# Fitting a nanobody to the helices and strands of an ACT-domain protein

How can a binder cover a greasy surface while satisfying the polar groups that run through it? This site, on an ACT-domain-containing protein from Halapricum, mixes leucine-rich helices with strands offering backbone hydrogen bonds and charged side chains. All structures and effects on binding described here come from computation, not laboratory testing.

Target sequence, possibly one domain of the protein: MSETRTQAYTVRLELVDEPGELLRALEPIADNGGNLLSIFHERGNVTPRGRIPVEVDLEATPERFETIVEALREAGVNVVQAGQERYSEELTIVLVGHLVDTDLSDTLSRLRTEANSRVADLSLSAPEGTDDESSARLRLKADQGAVEETLAAVRTVADEKELRVIEPLAAGGGV

Starting nanobody: QVQLQESGGGLVQPGGSLRLSCAASGTISLVGMMGWYRQAPGKERELVASIIGFDDPLYAESVEGRFTISRDNVKNTLYLQMNSLKPEDTAMYYCRDNRSNSWGQGTQVTVSS

Structure prediction before any mutation:
């Protein structure tokens, strides 16, 4: 029953600081049904053994997540933490405004850090390119019970960027 | 679904350059992973470059510093700029969209003097 529903996970790895190691670590995830969402790595924060801590956000069913963790270990990737389901709430929003180019990347980064959320999907509609308004439909994952907190942070980011937010009609629920 | 079509392959001398394109049609998520894979005759297919959402691109050790992956989010087109090509880069190159598990038909790159 719940095995068919995808969930957002964060996997914490420690990688050798050598060219291509991060890409190599992604292969077990991509090959075993993991939808890669984002990667956060702290190149300036090297462990005492000279390794780089990396966080990988991914979406998968719980069954496939177990397979992914196993595949990472079989490939020799040092898996420091493979968390339980973390982001169990989901909401869909639409941002409207001048979204194209560098602003979109900054907007997504701020949603990850300031709204403590994960962007699980993004669709952009920009029919006339850079001169006209565009829209972005986002599917966000948030912590259990934190949908309103996430929405408040989304509104703050959107206000600062002069974007309109179209929110779900019912708070805390999906459509 | 997502359909992918690669182009830009060809015959080039060592040290030369090529730019591959992968046109995507259908519904594309800008958050997921897209990547370039290659398969040389008699070898397994390998991932050489990827882009995930708006994170920094990632590369295999064998191509780092020589290849550059990029994406046009309006045209839904993924690119691979290949510089300083070597005979070892000879392969069929494939574009993949991870979320839909869609593959293109491939474009041949041949590096020969």
């Amino acid at each position: 029953m719940s095995e068919t529903r995808t969930q957002a996970y964060t996997v914490r790895l420690e990688l050798v600081d050598e060219p291509g190691e991060l890409l190599r670590a992604l292969e077990p995830i991509a090959d075993n049904g993991g939808n890669l969402l984002s990667i956060f790595h702290e190149r300036g924060n090297v462990t005492p053994r000279g390794r780089i801590p990396v966080e990988v956000d991914l979406e998968a069913t719980p069954e496939r997540f177990e397979t992914i963790v196993e595949a990472l270990r079989e490939a020799g990737v040092n898996v420091v933490q493979a968390g339980q389901e973390r982001y169990s709430e989901e909401l869909t929003i639409v941002l409207v405004g001048h979204l194209v180019d560098t602003d979109l990347s900054d907007t997504l980064s701020r949603l990850r850090t300031e709204a403590n959320s994960r962007v699980a999907d993004l669709s952009l509609s920009a029919p006339e390119g850079t001169d006209d308004e565009s829209s972005a439909r986002l599917r966000l994952k948030a912590d259990q019970g934190a949908v309103e907190e996430t929405l408040a942070a989304v509104r703050t980011v959107a206000d600062e960027k002069e974007l309109r937010v179209i929110e779900p009609l019912a708070a805390g629920g999906g459509v | 679904q997502v359909q992918l079509q690669e182009s830009g392959g060809g015959l080039v001398q060592p040290g030369g350059s090529l730019r591959l394109s992968c046109a995507a049609s259908g519904t594309i998520s800008l958050v997921g992973m897209m990547g370039w894979y290659r398969q040389a005759p008699g070898k397994e297919r390998e991932l050489v470059a990827s882009i995930i959402g708006f994170d920094d691109p990632l590369y295999a050790e064998s191509v780092e510093g020589r290849f550059t992956i990029s994406r046009d989010n309006v045209k839904n087109t993924l690119y691979l700029q290949m510089n300083s090509l070597k005979p070892e880069d000879t392969a069929m190159y494939y574009c993949r969209d991870n979320r839909s598990n869609s593959w293109g038909q491939g474009t041949q790159v041949t590096v020969s003097s």

Numbering runs sequentially along each chain, without an antibody scheme. The binder's CDR1 loop lies along the target's strand from Val119 to Leu124 and reaches Leu36 and Leu37. CDR2 touches the target's Leu22 to Leu26, Leu36 to Ile39, and Leu104 to Leu108. CDR3 adds mostly polar contacts. Each step makes replacements in the binder and is compared with the best design so far.

## Step 1: I52W

Problem: Good or bad for binding: I52W?

Solution: Very bad, by prediction. The binder's Ile52 in CDR2 rests against the target's Leu26, Leu36, Leu37 and Ile39. With tryptophan, no reliable binding arrangement emerges. The large indole ring probably cannot fit this hydrophobic patch, and the starting design stays.

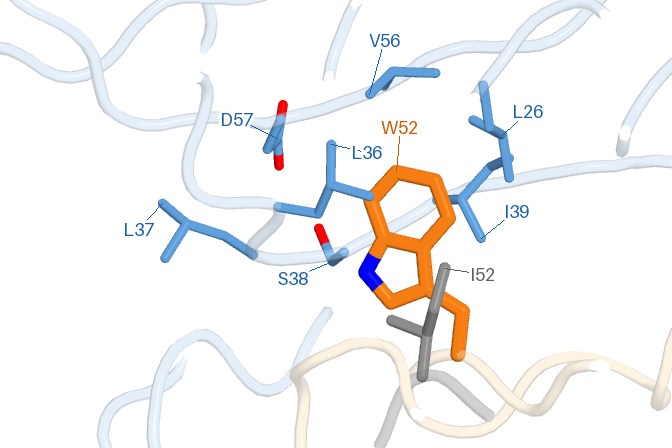
I52W is shown with the old side chain in gray, the new one in orange, and target residues including Leu26, Leu36 and Ile39 in blue. Throughout, dashed lines are the polar contacts of just the one model drawn; the text counts only contacts that most of the models share.

## Step 2: L30W/R99N

Problem: Could L30W/R99N weaken the interaction with the target?

Solution: Yes, a large weakening is predicted. In CDR1, Trp30 still covers the target's Leu122 and Leu124 but loses the backbone hydrogen bond to Leu122. In CDR3, Asn99 avoids arginine's like-charge approach to the target's Arg139, yet gives up the bond to Ala120 and contact with Asp121. The binder's Val31 also leaves the target's Leu37. Either replacement could be responsible, and neither is kept.

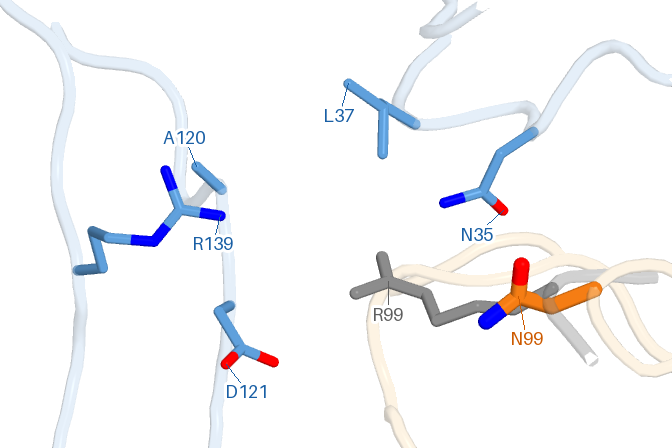
R99N is shown with the target's Asn35, Ala120, Asp121 and Arg139.

## Step 3: I52V

Problem: Might the I52V variant be expected to bind the target more poorly?

Solution: No; it should bind better. Valine keeps the target's Leu36 and Ile39, trading contact with Leu26 and Leu37 for Ser38. It is branched like isoleucine but one carbon smaller, so it may sit more easily in a tight space. This becomes the best design so far.

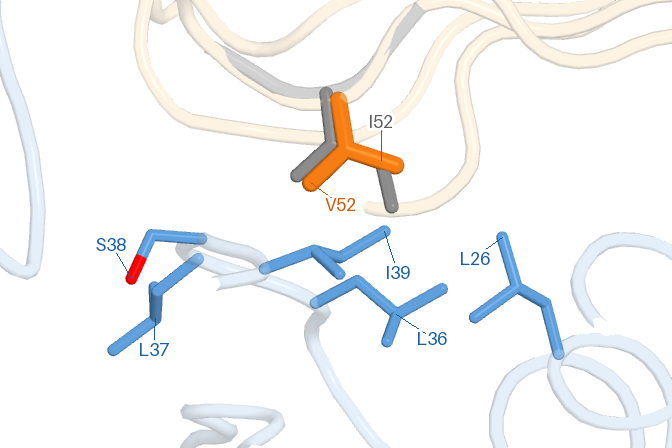
I52V is shown with the target's Leu26 and Leu36 through Ile39.

## Step 4: F54V

Problem: Good or bad for binding: F54V?

Solution: Bad, with a steep predicted decline. The binder's Phe54 in CDR2 spans the target's helical Leu104, Ser105 and Leu108, whereas valine reaches only Leu104. The neighboring binder residue Asp55 also loses its backbone partner, the target's Ile39. Valine seems too short here, so phenylalanine stays.

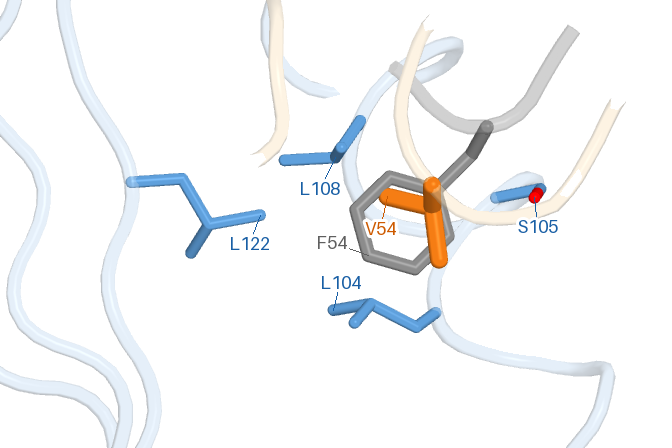
F54V is shown with the target's Leu104, Ser105, Leu108 and Leu122.

## Step 5: L58I/N98Q

Problem: Could L58I/N98Q weaken the interaction with the target?

Solution: Yes, it likely weakens it. In CDR2, Ile58 retains the target's Leu22 and Leu23 but exchanges Leu26 for Ile39. In CDR3, Gln98 still touches the target's Ala30 and adds a hydrogen bond to the Gly34 backbone. The binder's framework Leu47 loses the target's Glu27. Altered helix packing may outweigh the new bond, though the two effects cannot be separated. Both replacements are dropped.

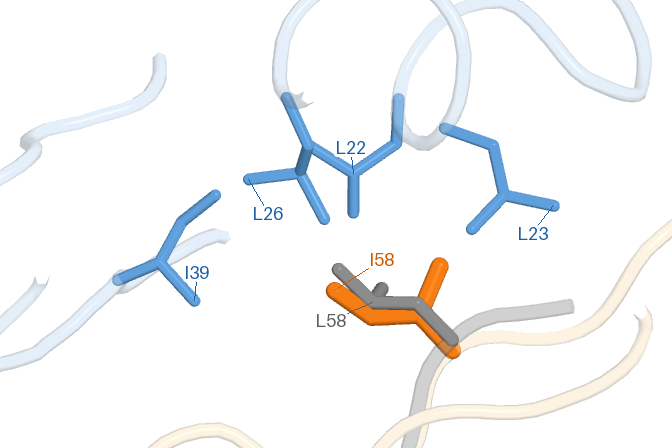
L58I is shown with the target's Leu22, Leu23, Leu26 and Ile39.

## Step 6: S29N

Problem: Might the S29N variant be expected to bind the target more poorly?

Solution: Yes, poorer binding is expected. The binder's Ser29 in CDR1 hydrogen-bonds to the target's Asp121 and the Leu122 backbone. Asparagine preserves these bonds, adds one to the Ala120 backbone, and presses against Asp121. The contacts do not explain the decline, and serine stays.

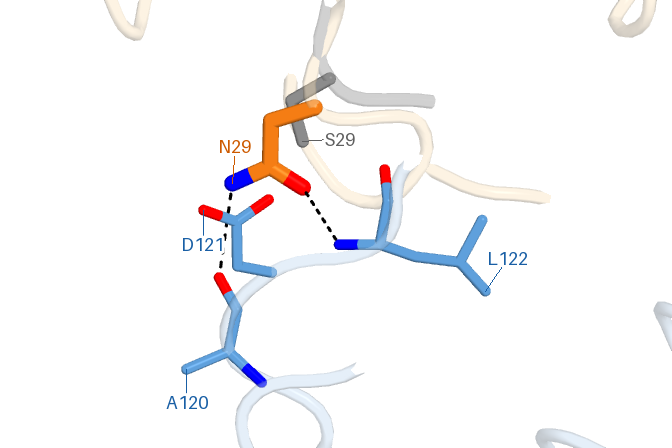
S29N is shown with the target's Ala120, Asp121 and Leu122.

## Step 7: G32Y/R99W

Problem: Good or bad for binding: G32Y/R99W?

Solution: Very bad, in the prediction. The binder's Gly32 in CDR1 grazes the target's Asn35 and Leu36, while Arg99 forms a salt bridge with the target's Asp121 and a bond to the Ala120 backbone. The variant has no dependable placement. Added bulk or the missing charge could be the cause, and the pair is discarded.

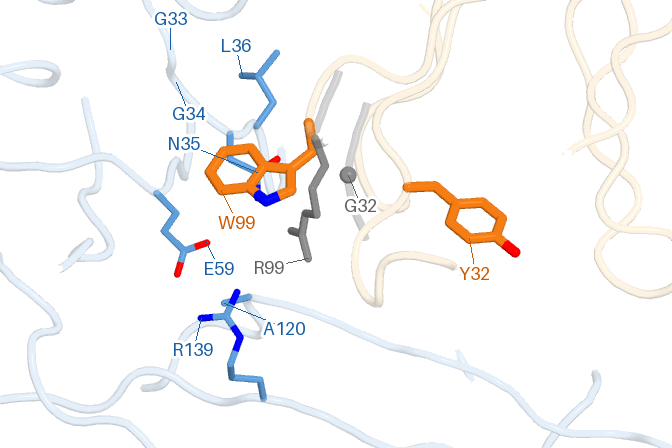
G32Y/R99W is overlaid on the earlier design's pose, with target residues including Asn35, Leu36, Ala120 and Arg139.

## Step 8: V31A/L58Y

Problem: Could V31A/L58Y weaken the interaction with the target?

Solution: Yes, it likely weakens it greatly. The binder's Val31 lies against the target's Leu37 and Val119, and Leu58 against Leu22, Leu23 and Leu26. The variant finds no convincing fit. Alanine may leave a gap, tyrosine may crowd the helix, or both. Neither is kept.

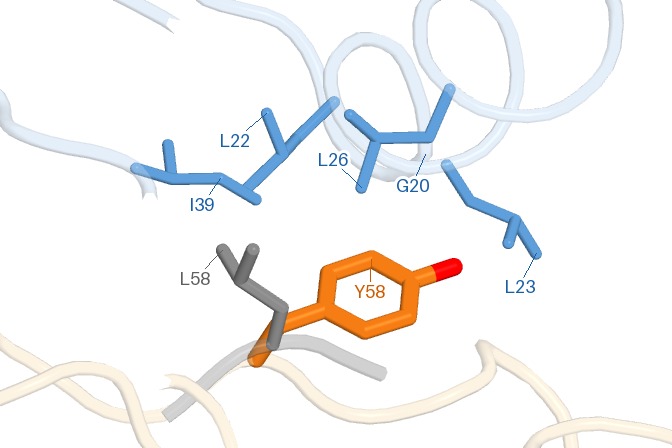
L58Y is shown with target residues including Leu22, Leu23 and Leu26.

## Step 9: F54P

Problem: Might the F54P variant be expected to bind the target more poorly?

Solution: Yes, much poorer binding is expected. Proline still touches the target's Leu104, Ser105 and Leu108, but the binder shifts. Its Asp55 gains a bond to the target's Ser105 while approaching the like-charged Asp103. Its Ser29, Met33 and Leu47 lose contacts with the target's Leu122, Leu36 and Glu27, respectively. Proline's small, constrained ring may reshape the loop. Phenylalanine stays.

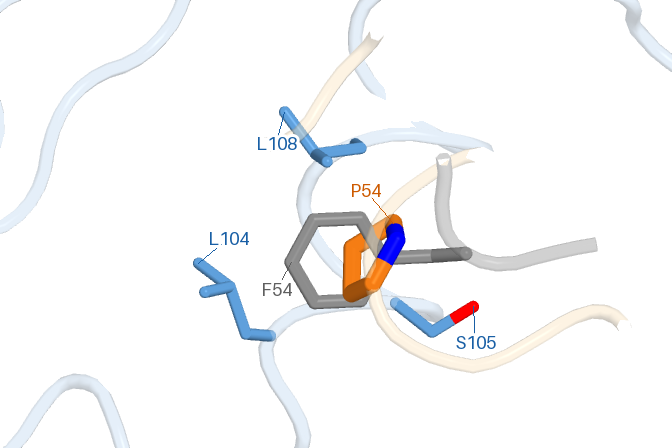
F54P is shown with the target's Leu104, Ser105 and Leu108.

## Step 10: D56W

Problem: Good or bad for binding: D56W?

Solution: Bad, by a wide predicted margin. The binder's Asp56 in CDR2 only brushes the target's Arg43. Tryptophan reaches the target's Leu22, His41, Arg43, Ile52 and Val54, but the binder moves. Its Ser29, Val31 and Leu47 lose contacts with the target's Leu122, Val119 and Leu23, respectively. The new packing seems to cost more than it brings, so aspartate stays.

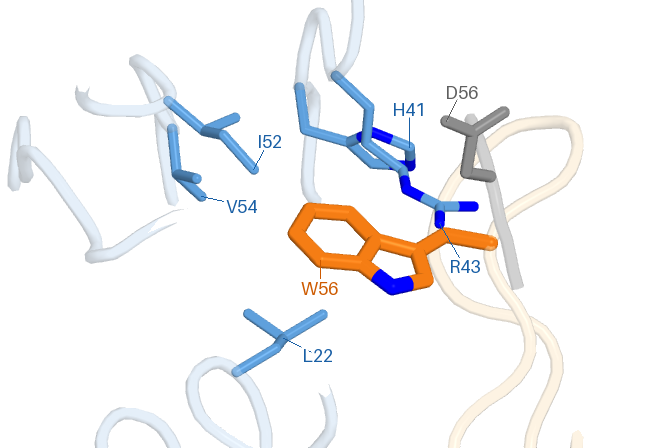
D56W is shown with the target's Leu22, His41, Arg43, Ile52 and Val54.

## Step 11: L30W/V52M

Problem: Could L30W/V52M weaken the interaction with the target?

Solution: Yes, severe weakening is predicted. The binder's Leu30 pairs with the backbone of the target's Leu122, and Val52 nestles against Leu36, Ser38 and Ile39. No trustworthy complex emerges for the variant. Both side chains grow, so crowding is plausible, but neither can be blamed alone. Both replacements are dropped.

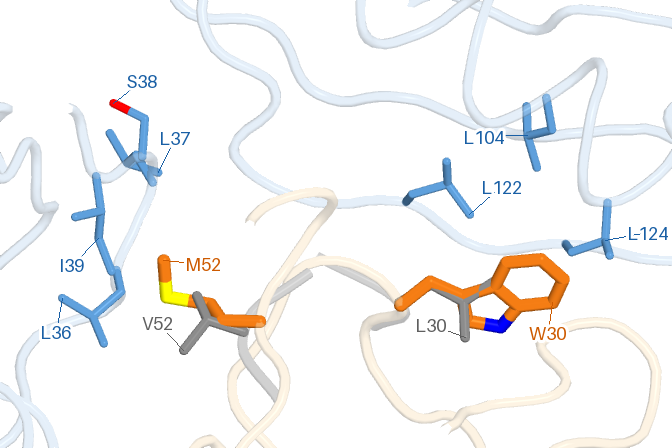
L30W/V52M is shown with target residues including Leu36, Ile39, Leu122 and Leu124.

## Step 12: V31I/F54Y

Problem: Might the V31I/F54Y variant be expected to bind the target more poorly?

Solution: No; it should bind better. The binder's Ile31 keeps the target's Leu37 and Val119 and extends to Ala120, Asp121 and Leu122. Tyr54 preserves the ring's contacts with the target's Leu104, Ser105 and Leu108 and also reaches Leu122. The binder's Ser29 loses its bond to the Leu122 backbone. Modest growth may fill spare room, though credit belongs to the pair. Both join Val52 in the best design so far.

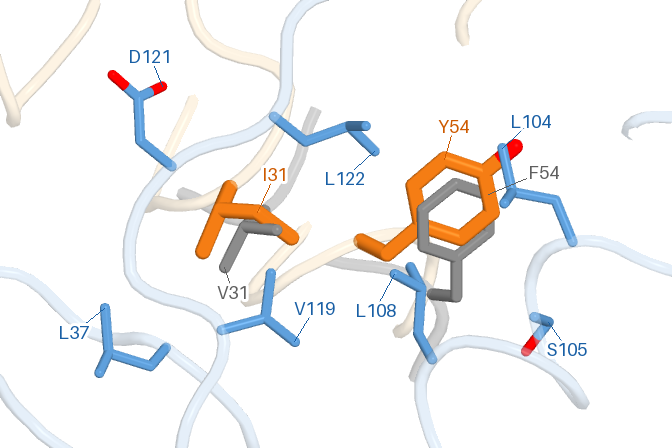
V31I/F54Y is shown with target residues including Leu37, Leu104, Leu108, Val119 and Leu122.

## Step 13: G53W/L58F

Problem: Good or bad for binding: G53W/L58F?

Solution: Very bad, as modelled. The binder's Gly53 in CDR2 skims the target's Leu36, Leu37 and Ser38, while Leu58 rests on Leu22 and Leu23. With both rings added, the binder's placement is uncertain. Either may be too bulky for its site, and neither is kept.

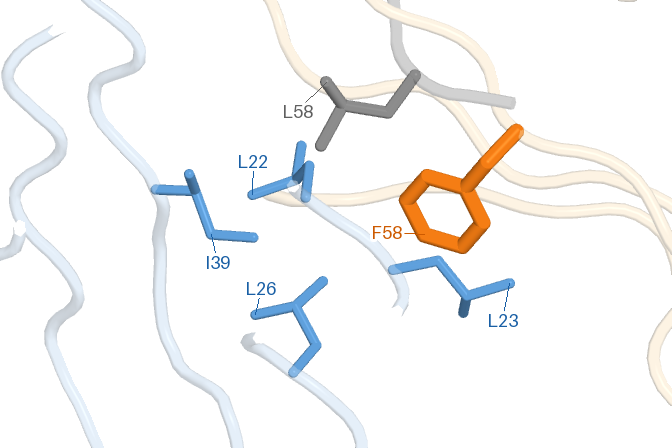
L58F is shown with the target's Leu22, Leu23, Leu26 and Ile39.

## Step 14: S29Y/Y59S

Problem: Could S29Y/Y59S weaken the interaction with the target?

Solution: Yes, it likely weakens it sharply. The binder's Tyr29 loses serine's hydrogen bond to the target's Asp121. Position 59 in CDR2 only grazes the target's Gly20 and Leu23, before and after. The binder's Glu64 gains contact with the target's Pro19, but Leu30 loses its backbone bond to Leu122 and contact with Leu124, and Ile31 leaves Ala120. This suggests a dislodged CDR1, without isolating the cause. The pair is discarded.

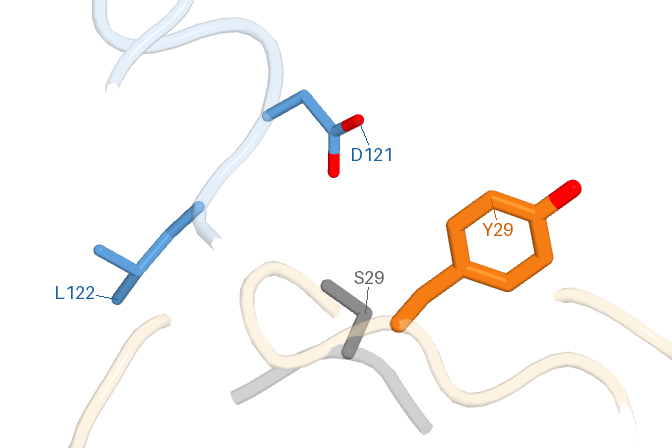
S29Y is shown with the target's Asp121 and Leu122.

## Step 15: G32I

Problem: Might the G32I variant be expected to bind the target more poorly?

Solution: Yes, far poorer binding is expected. The binder's Gly32 now makes a backbone-to-backbone hydrogen bond with the target's Leu36. With isoleucine, no credible arrangement is found. That close approach probably depends on glycine's flexibility or lack of a side chain, consistent with step 7. Glycine stays.

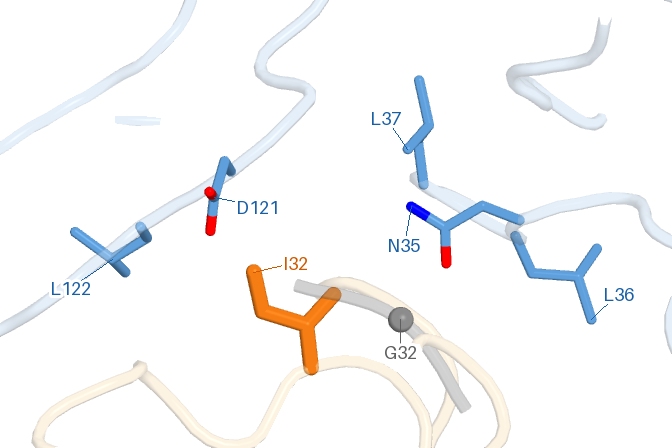
G32I is overlaid on the earlier design's pose, with target residues including Asn35, Leu36 and Leu37.

## Step 16: Y54L/Y59H

Problem: Good or bad for binding: Y54L/Y59H?

Solution: Bad, with a large predicted loss. The binder's Leu54 keeps the target's Leu104, Ser105 and Leu108 but misses Leu122, while His59 makes no lasting contact. The binder's Ile31 and Glu61 lose the target's Leu37 and Pro19, respectively. A need for an aromatic ring at 54 would fit steps 4 and 9, although His59 may contribute. Neither replacement is kept.

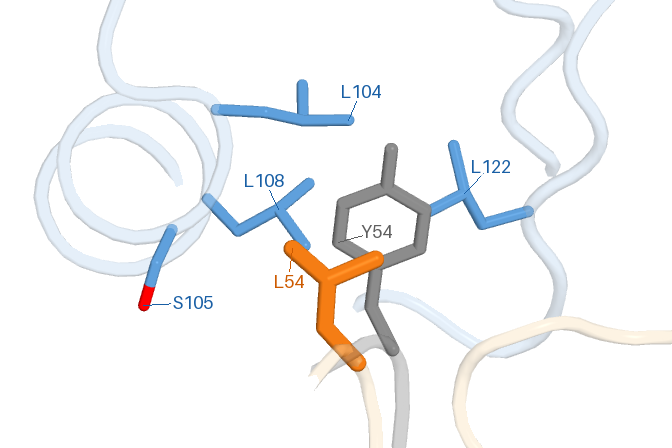
Y54L is shown with the target's Leu104, Ser105, Leu108 and Leu122.

## What this target wants

The best design overall comes from step 12 and carries V31I/I52V/F54Y. It has a confidently modelled interface and is predicted to bind better than the starting nanobody.

Final sequence: QVQLQESGGGLVQPGGSLRLSCAASGTISLIGMMGWYRQAPGKERELVASIVGYDDPLYAESVEGRFTISRDNVKNTLYLQMNSLKPEDTAMYYCRDNRSNSWGQGTQVTVSS

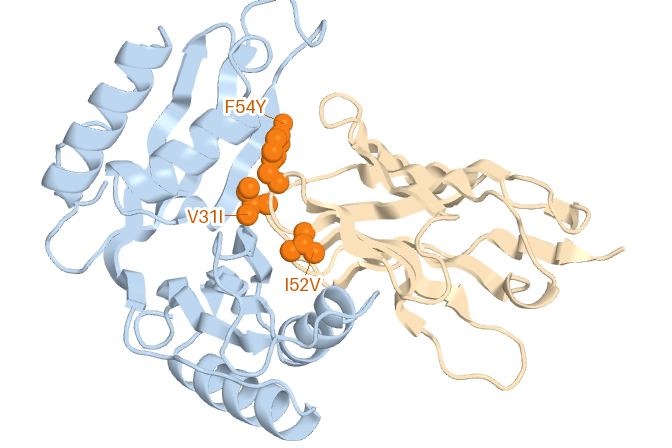
The whole complex is shown with the target in pale blue, the binder in pale orange, and side chains that differ from the start as orange spheres.

The predictions favor a CDR1 that lies close against the target's strands. The binder's small, polar Ser29 bonds to the target's Asp121, while Leu30 and Gly32 pair with the backbones of the target's Leu122 and Leu36. Between them, the binder's branched, hydrophobic Ile31 covers the target's Leu37 and Val119 through Leu122.

In CDR2, they favor compact valine at 52, against the target's Leu26, Leu36 and Ile39, and an aromatic ring at 54, across Leu104, Ser105 and Leu108. Tyrosine's advantage there is seen only together with Ile31. The binder's Leu58 and framework Leu47 cover the helix bearing the target's Leu23, and CDR3's Arg99 bonds to the target's Ala120 backbone. Positions 30, 58 and 99 are changed only in pairs, so their preferences are less certain.

The predictions argue against bulk at binder positions 32, 52 and 56, and against valine or proline at 54. They favor small adjustments that preserve backbone pairing and hydrophobic fit over extra contacts that displace the binder.